# Substitutions in a minibinder against an ASCH domain-containing protein

The starting design was a 68-residue, three-helix minibinder set against an ASCH domain-containing protein from Betaproteobacteria.

Target sequence: MKAISIWQPHASLLLLGAKPFETRSWPVPKALIGQRVAIHAAKADGDLFEIGQYVLDRMSGSQLDEQMEAYVSAILGAGFRNCREMPRGCILGSVILSESLAAESAENHHGFGDFRPGRFAWRVADSMVLADPIPFRGMQGFFDVPDDLLNDAA

Starting binder: SEAEATKQEATDTFNEIMELKANPGAPDYKERLAALKQKNADLFREYLTLVGSPIAKLLKRLFFMEDN

Modelled complex:
């Protein structure tokens, strides 16, 4: 099975359905359209300052925009007490990459991702979340993982 | 306002981080980056404290493991 690394919280939000698209500068490879891929949570820890600035740009006084409220609700709804509890350096589950769209053509994305022209939106479907994340070293792009890793609680 | 000044300082610190990351060969890169990230985090936390709304309190819990 192919896997791809995604930074938290995006990896968990994708699996939980709050983030309907993964966004990249290249399309889903044709061989992977309609295929199940494993979602790996990247080990990188640089996301707080970027998420912080994202929040600052979208707060007006005491109000937070609808996107950020959905984001907070999805993390808390998953049972995480904070972003540091979100697993990193591990396989979280899998999705079907159902289609690859030009990012400007993606609808109902709720702002989760980078949808500027020239980028691609990867629609996900049929998410399967592992009962326990599996520690695994990530790699750039799509990489191979043993299929039997994803037979958790089968 | 104090909240707006804190927000601006957090944004300025974010821009400093982005400038440093564009030059990863800079002297003391790792130490300087860690210090700027900590400063940015502290300013973001302070901003949420100054705003004090229900959503700002939830964000503080989410990002900083705070109960209030």
């Amino acid at each position: 099975m192919k896997a791809i690394s995604i930074w938290q919280p995006h990896a968990s939000l994708l699996l939980l359905g709050a983030k309907p698209f993964e966004t990249r500068s290249w399309p889903v490879p044709k061989a992977l359209i309609g295929q199940r891929v494993a979602i790996h949570a990247a080990k990188a820890d640089g996301d707080l300052f970027e998420i912080g600035q994202y929040v600052l740009d979208r707060m007006s006084g005491s109000q937070l925009d609808e996107q950020m409220e959905a984001y907070v609700s999805a993390i808390l709804g998953a049972g995480f007490r904070n972003c540091r509890e979100m697993p990193r350096g591990c396989i979280l589950g899998s999705v079907i990459l159902s289609e690859s769209l030009a990012a400007e053509s993606a609808e109902n994305h709720h702002g989760f991702g980078d949808f500027r022209p020239g980028r691609f939106a990867w629609r996900v479907a049929d998410s399967m979340v592992l009962a326990d994340p599996i520690p695994f070293r990530g790699m750039q792009g799509f990489f191979d993982v043993p299929d039997d890793l994803l037979n958790d609680a089968a | 306002s104090e909240a707006e000044a804190t927000k601006q300082e957090a944004t300025d610190t974010f821009n400093e981080i982005m400038e440093l990351k564009a030059n990863p060969g800079a002297p003391d890169y790792k130490e300087r980056l860690a210090a700027l990230k900590q400063k940015n985090a502290d300013l973001f936390r302070e901003y949420l404290t100054l705003v004090g709304s229900p959503i700002a309190k939830l964000l503080k819990r989410l990002f900083f493991m705070e109960d209030n």

All structures and binding outcomes described here were computed, and none was measured.

The binder's first two helices lay along the target helix that runs from Leu48 to Leu56. Binder Phe14, Ile17, Met18, Lys37 and Asn40 gathered around target Phe49, while binder Lys7, Phe44, Tyr47 and Leu48 covered the stretch from target Gly52 to Met59. From the third helix, Leu62 and Phe63 reached a largely nonpolar surface around target Cys83.

Each variant was built on the template, meaning the best design up to that point, and compared with it.

## 1. K37R+I55L

K37R+I55L came out behind in the prediction. Binder Lys37 had rested against target Phe49, and binder Ile55 against target Leu64. Both substitutions preserved chemical character while changing shape, but the variant could not be placed reliably, leaving the cause unresolved.

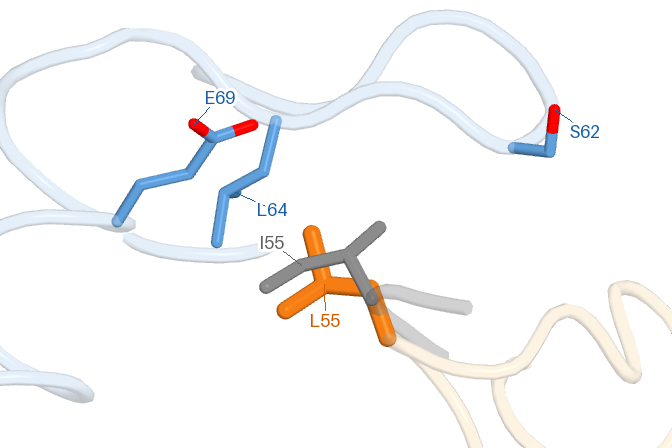
Binder I55L near target Ser62, Leu64 and Glu69, with the old side chain in gray, the new one in orange and target residues in blue. These views use one predicted model apiece and draw its polar contacts as dashes; the text goes by what most predictions agree on, which may be fewer bonds.

## 2. Y47I

Y47I was predicted to weaken binding. In the binder's second helix, Tyr47 had spanned target Leu56 and Met59. No dependable arrangement emerged for the variant, though the shorter, branched isoleucine plausibly could not cover the same surface as the ring.

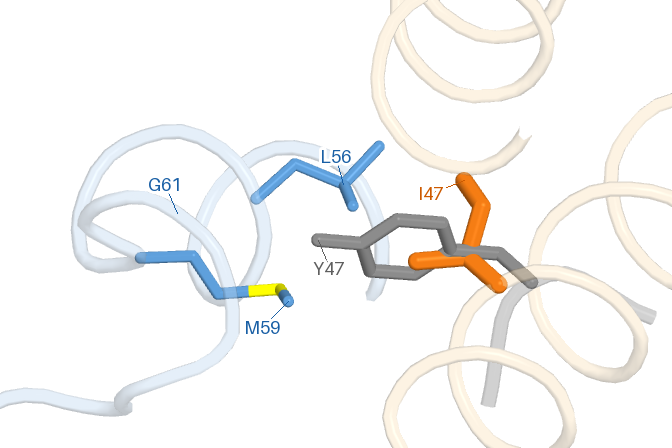
Binder Y47I beside target Leu56, Met59 and Gly61.

## 3. K7Q+F14P

Computed binding went down with K7Q+F14P. Binder Lys7 had hydrogen-bonded to the target backbone at Leu56 and Met59, and binder Phe14 had lain against target Phe49, Glu50 and Gln53. Proline lacks a backbone NH and may have distorted the first helix, but the variant's placement was uncertain and either substitution could have contributed.

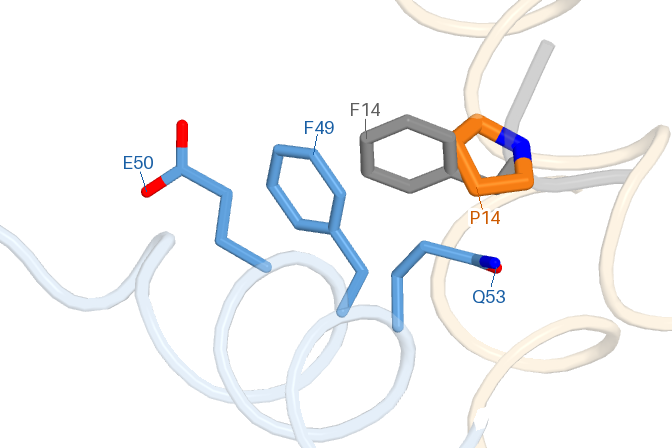
Binder F14P, overlaid on the earlier design's pose, with target Phe49, Glu50 and Gln53.

## 4. L62G+F63D

L62G+F63D was predicted to be severely damaging. Binder Leu62 had touched target Val72 and Asn82 and shared a backbone hydrogen bond with target Cys83. Binder Phe63 had met target Leu48, Ile51 and Cys83. The variant gave no trustworthy complex, probably because it stripped away one hydrophobic side chain and put a charge in place of the next.

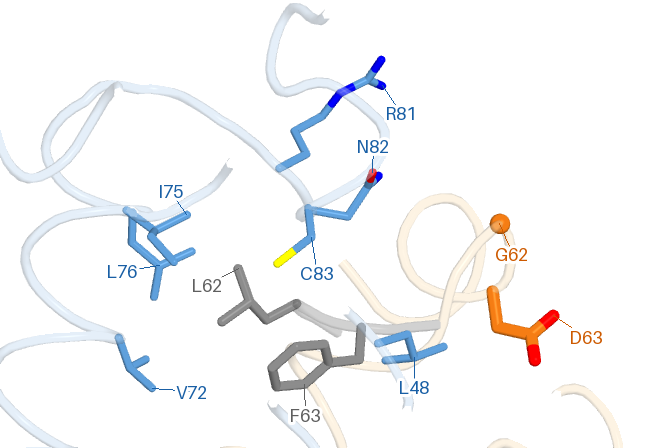
Binder L62G+F63D, superimposed on the earlier pose, among target Leu48, Val72, Ile75, Asn82 and Cys83.

## 5. M65K

M65K was predicted to strengthen binding and became the template. In the binder's tail, Met65 had leaned on target Asn82, whereas Lys65 lay along target Arg84. Binder Phe64 gained a backbone hydrogen bond to that arginine. Binder Phe44 and Leu59 picked up target Leu48 and Leu64, respectively, while binder Met18 and Leu62 let go of target Phe49 and Val72. Lysine formed no salt bridge, so the benefit may have come from a resettled tail.

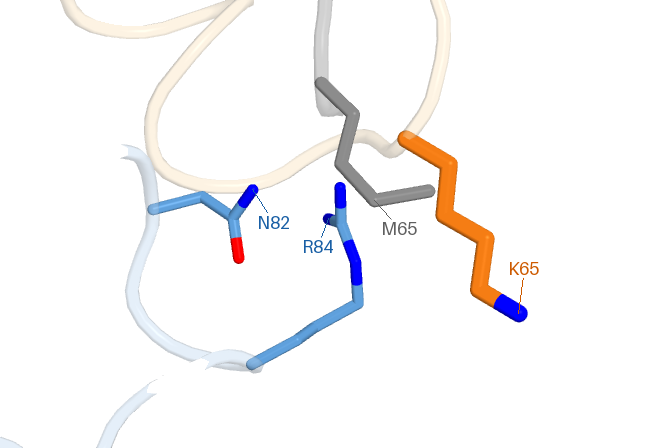
Binder M65K next to target Asn82 and Arg84.

## 6. L62S+F64Q

The prediction put L62S+F64Q far behind the new template. Binder Leu62 had contacted target Ile75, Asn82 and Cys83, and binder Phe64 had covered target Leu48. Polar replacements likely gave up hydrophobic burial at the end of the third helix, although there was no reliable bound structure to confirm this.

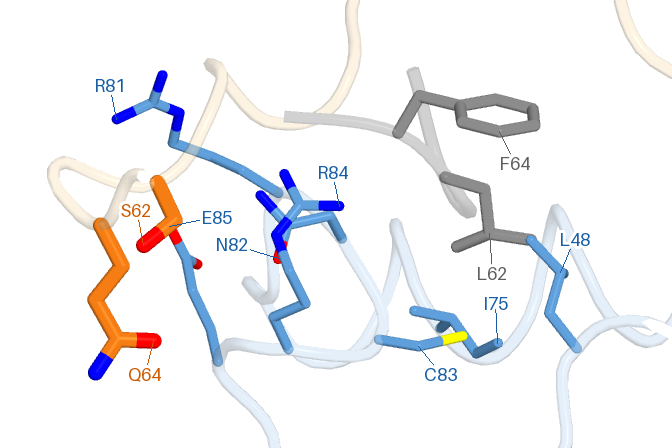
Binder L62S+F64Q, laid over the earlier pose, with target Leu48, Ile75, Asn82, Cys83 and Arg84.

## 7. N68Q

N68Q left computed binding essentially unchanged and was not kept. Neither amide made lasting contact with the target from the binder's last position. Binder Leu62 regained target Val72, with no evident benefit.

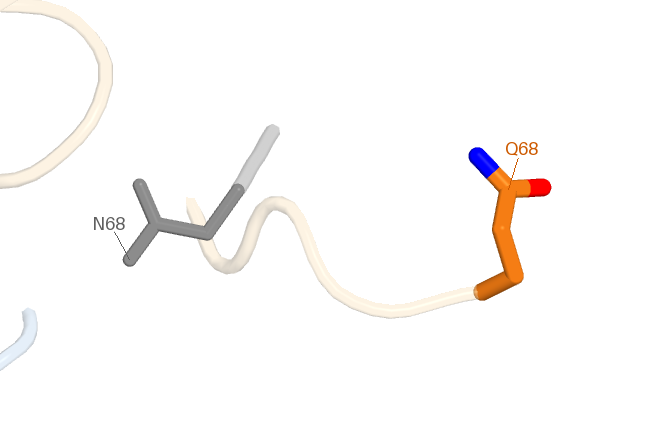
Binder N68Q, with the old binder laid onto the new pose and no target residue near enough to draw.

## 8. A5R+F44V

A5R+F44V came out far ahead in the prediction, and both substitutions joined M65K in the template. Binder position 5 had no persistent target contact before or after. Binder Phe44 had touched target Leu48, Gly52, Val55 and Leu56, whereas Val44 met only Gly52. Meanwhile, binder Phe63 left target Leu48 and gained Pro9 and Ile75, and binder Leu62 shifted its packing from target Ile75 and Cys83 to Val72.

A smaller side chain facing the target helix may have let the binder's third helix seat differently. Neither substitution was tried alone, however, so the credit could not be assigned.

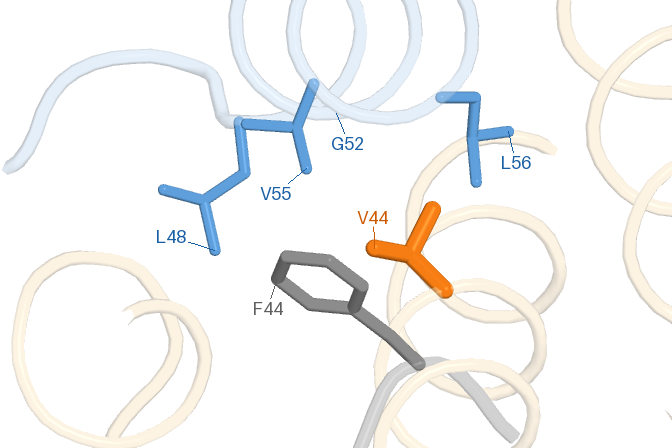
Binder F44V facing target Leu48, Gly52, Val55 and Leu56.

## 9. N40Q+D67Q

N40Q+D67Q was predicted to impair binding greatly. Binder Gln40 stayed against target Phe49 and added a hydrogen bond to target Gln53, and binder Lys21 gained a salt bridge with target Asp114. However, binder Asp67 had been salt-bridged to target Arg84, and Gln67 held no stable contact. Binder Phe63 also lost target Pro9. Losing the tail's charge pair may have outweighed the gains, though a cost from Gln40 could not be excluded.

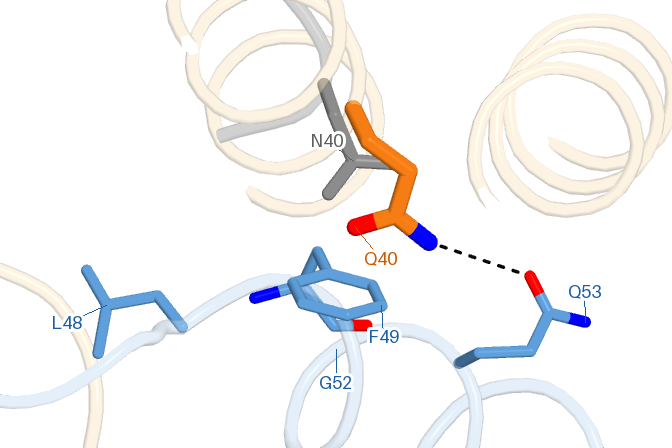
Binder N40Q near target Leu48, Phe49, Gly52 and Gln53.

## 10. K37L

With K37L, computed binding went down sharply. Leucine still touched target Asp47 and Phe49 but could not reproduce the salt bridge from binder Lys37 to Asp47. Binder Lys65 also lost target Asn82. The result suggested that position 37 needed its charged tip as well as its hydrocarbon stem.

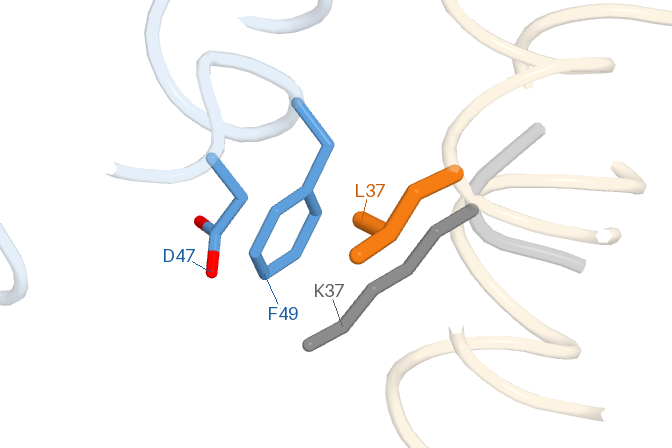
Binder K37L against target Asp47 and Phe49.

## 11. L48M

L48M was predicted to weaken binding substantially. Binder Met48 kept the leucine's contact with target Met59 and added target Val55. In the tail, binder Phe64 gained a backbone hydrogen bond to target Arg84, but binder Lys65 left target Asn82 and Arg84, and binder Asp67 lost its salt bridge. Those distant losses may have mattered, but the local contacts did not explain the drop.

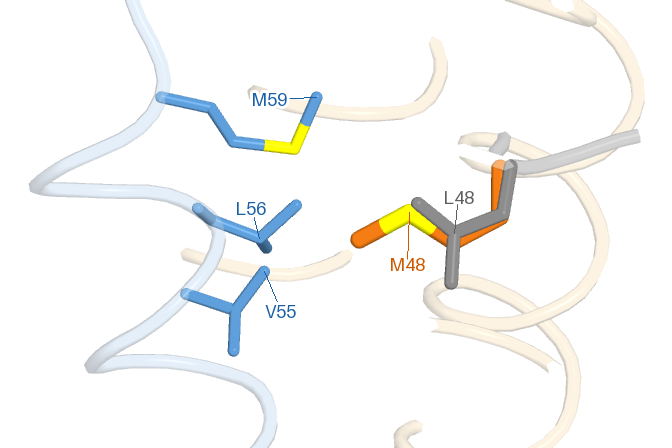
Binder L48M beside target Val55, Leu56 and Met59.

## 12. F14I+R61T

F14I+R61T came out far behind in the prediction. Binder Ile14 retained target Phe49 and Gln53 but no longer reached Glu50. Nearby, binder Thr11 lost its hydrogen bond to target Gln53, and binder Asn40 came off target Phe49. Binder Arg61 had hydrogen-bonded to the backbone of target Arg81, which Thr61 only grazed. Both replacements seemed too short for their sites, and their effects could not be separated.

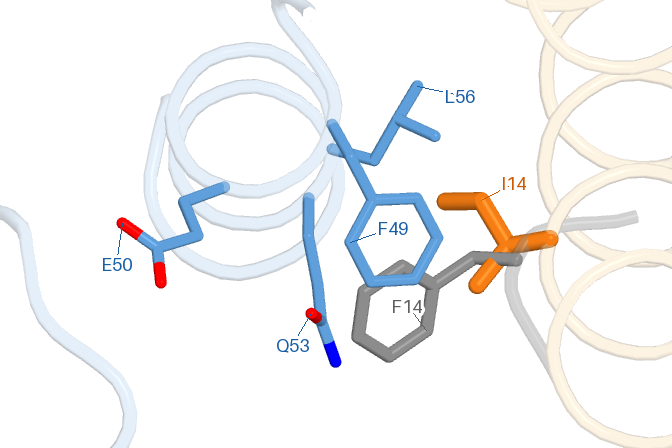
Binder F14I with target Phe49, Glu50, Gln53 and Leu56.

## 13. I55D

I55D was predicted to be tolerated, with no clear gain, so the template stood. Aspartate contacted target Leu64 as isoleucine had, and binder Val51 picked up target Ser62. Acceptance of a charge suggested that binder position 55 lay at a partly solvated edge.

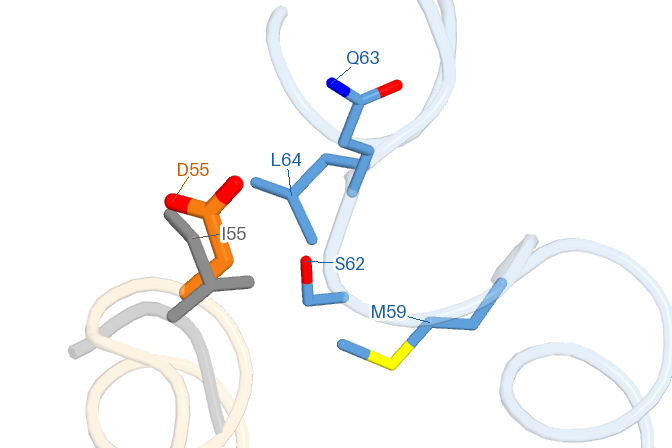
Binder I55D near target Met59, Ser62, Gln63 and Leu64.

## 14. F63I+F64Y

Computed binding fell steeply with F63I+F64Y. Binder Phe63 had nestled among target Pro9, Ile51, Met68, Ile75, Cys83 and Phe112, of which Ile63 reached only Ile51. Binder Phe64 had covered target Leu48, Ile51, Gly52 and Val55, of which Tyr64 kept only Leu48. The salt bridge from binder Asp67 to target Arg84 also disappeared. Isoleucine probably underfilled the pocket, and tyrosine's hydroxyl may have suited the nonpolar patch poorly, but neither effect was isolated.

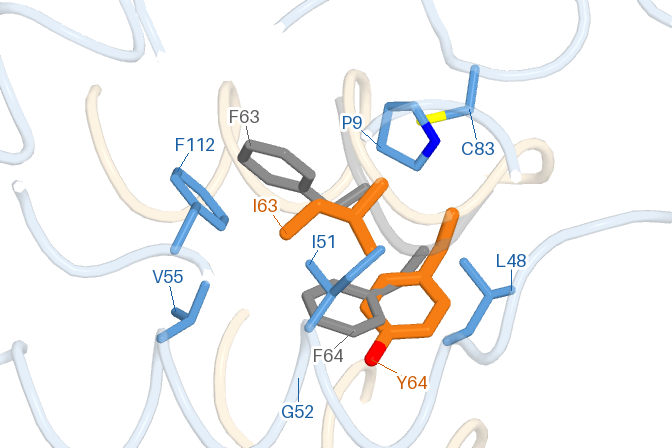
Binder F63I+F64Y among target Pro9, Leu48, Ile51, Val55, Cys83 and Phe112.

## 15. A56I+L59R

A56I+L59R was predicted to be highly damaging. Binder Ala56 had just brushed target Met59, while binder Leu59 had sat against target Leu64 and Met68. The variant found no convincing placement. Crowding at position 56 and a charge in the hydrophobic site at position 59 were both plausible causes.

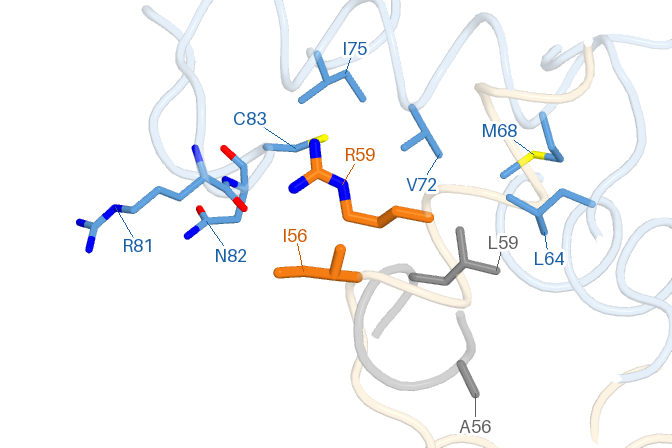
Binder A56I+L59R, overlaid on the earlier pose, with target Leu64, Met68, Val72 and Ile75.

## 16. K65Y

K65Y came out about level in the prediction and was not carried forward. Tyrosine preserved the contacts with target Asn82 and Arg84 and added Cys83, while binder Glu66 gained a backbone hydrogen bond to target Arg84. Binder position 65 apparently did not require a positive charge.

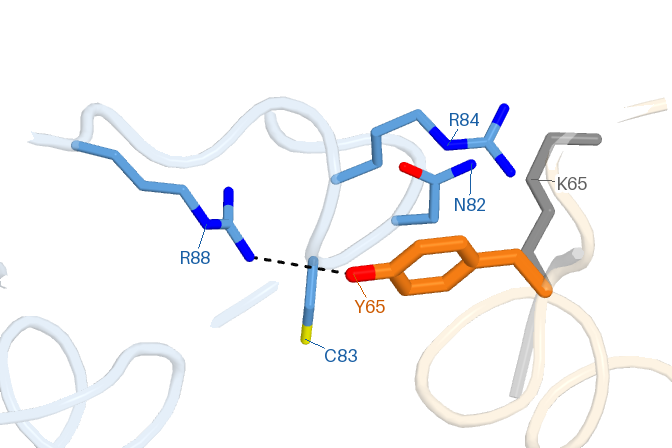
Binder K65Y alongside target Asn82, Cys83, Arg84 and Arg88.

## 17. V44F+K65G

V44F+K65G was predicted to impair binding severely. The restored binder Phe44 extended beyond target Gly52 to Val55 and Leu56. Binder Gly65 scarcely reached target Asn82 and lacked the lysine's contact with target Arg84. Binder Phe63 lost target Pro9, and binder Arg61 lost its hydrogen bond to target Arg81. This fitted the idea that bulk at position 44 hindered the third helix, although glycine could equally have loosened the tail.

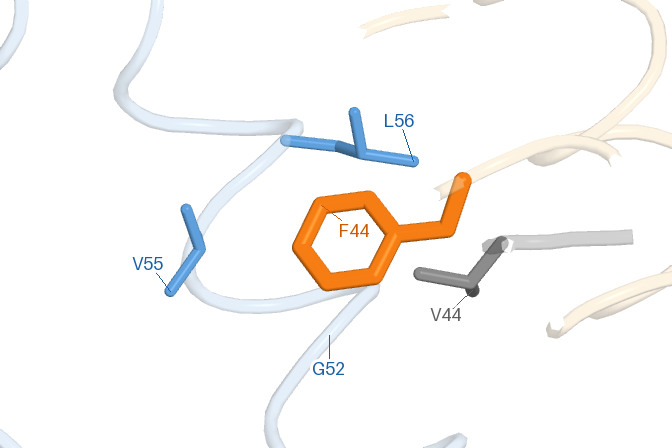
Binder V44F opposite target Gly52, Val55 and Leu56.

## 18. K37M

K37M sent computed binding far down. Methionine kept the packing against target Asp47 and Phe49 without the salt bridge, while binder Phe64 lost target Val55 and binder Lys65 lost target Asn82. Because methionine approximates lysine's shape but is neutral, this reinforced the inference that the charge mattered. Arginine had been tried only alongside I55L on the starting design, so its suitability remained open.

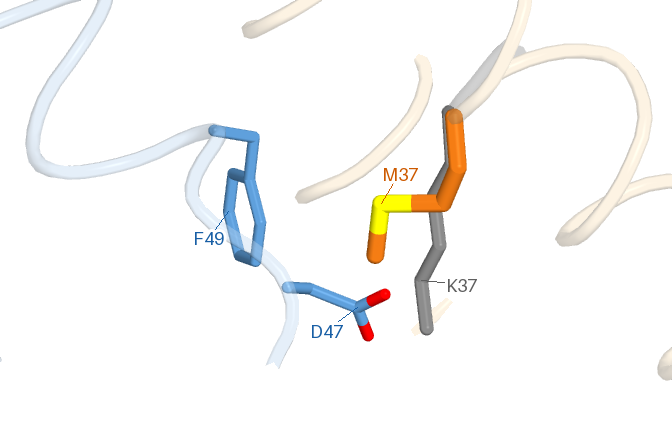
Binder K37M beside target Asp47 and Phe49.

## The final design

The best design was variant 8, carrying A5R+F44V+M65K. It was predicted to bind far better than the starting design, and its interface was modelled with confidence.

Final binder: SEAERTKQEATDTFNEIMELKANPGAPDYKERLAALKQKNADLVREYLTLVGSPIAKLLKRLFFKEDN

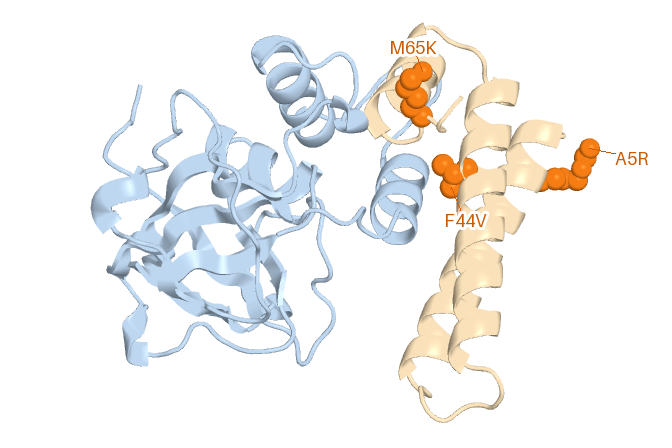
The whole final complex, with the target in pale blue, the binder in pale orange and the side chains from A5R+F44V+M65K as orange spheres.

## What the predictions favored

The predictions favored a hydrophobic anchor around the end of the binder's third helix. Phe63 filled the pocket lined by target Pro9, Ile51, Met68, Ile75, Cys83 and Phe112, supported by binder Leu59, Leu62 and Phe64. Along the target helix, they favored aromatic rings at binder positions 14 and 47, leucine at 48 and a compact valine at 44, opposite target Gly52. Of these positions, only 47 and 48 were changed alone.

Around that core, the favored design paired binder Lys37 with target Asp47, the best-supported polar contact, and binder Asp67 with target Arg84. Binder Lys7, Thr11 and Arg61 supplied hydrogen bonds. Binder position 65 did best with a long, polar-tipped side chain, either lysine or tyrosine, while 55 accepted aspartate and 68 accepted glutamine.

The predictions argued against neutralizing either salt bridge, shrinking the aromatic residues at 14, 47 and 63, putting polar or charged groups into the hydrophobic anchor, and introducing proline or glycine at contact positions.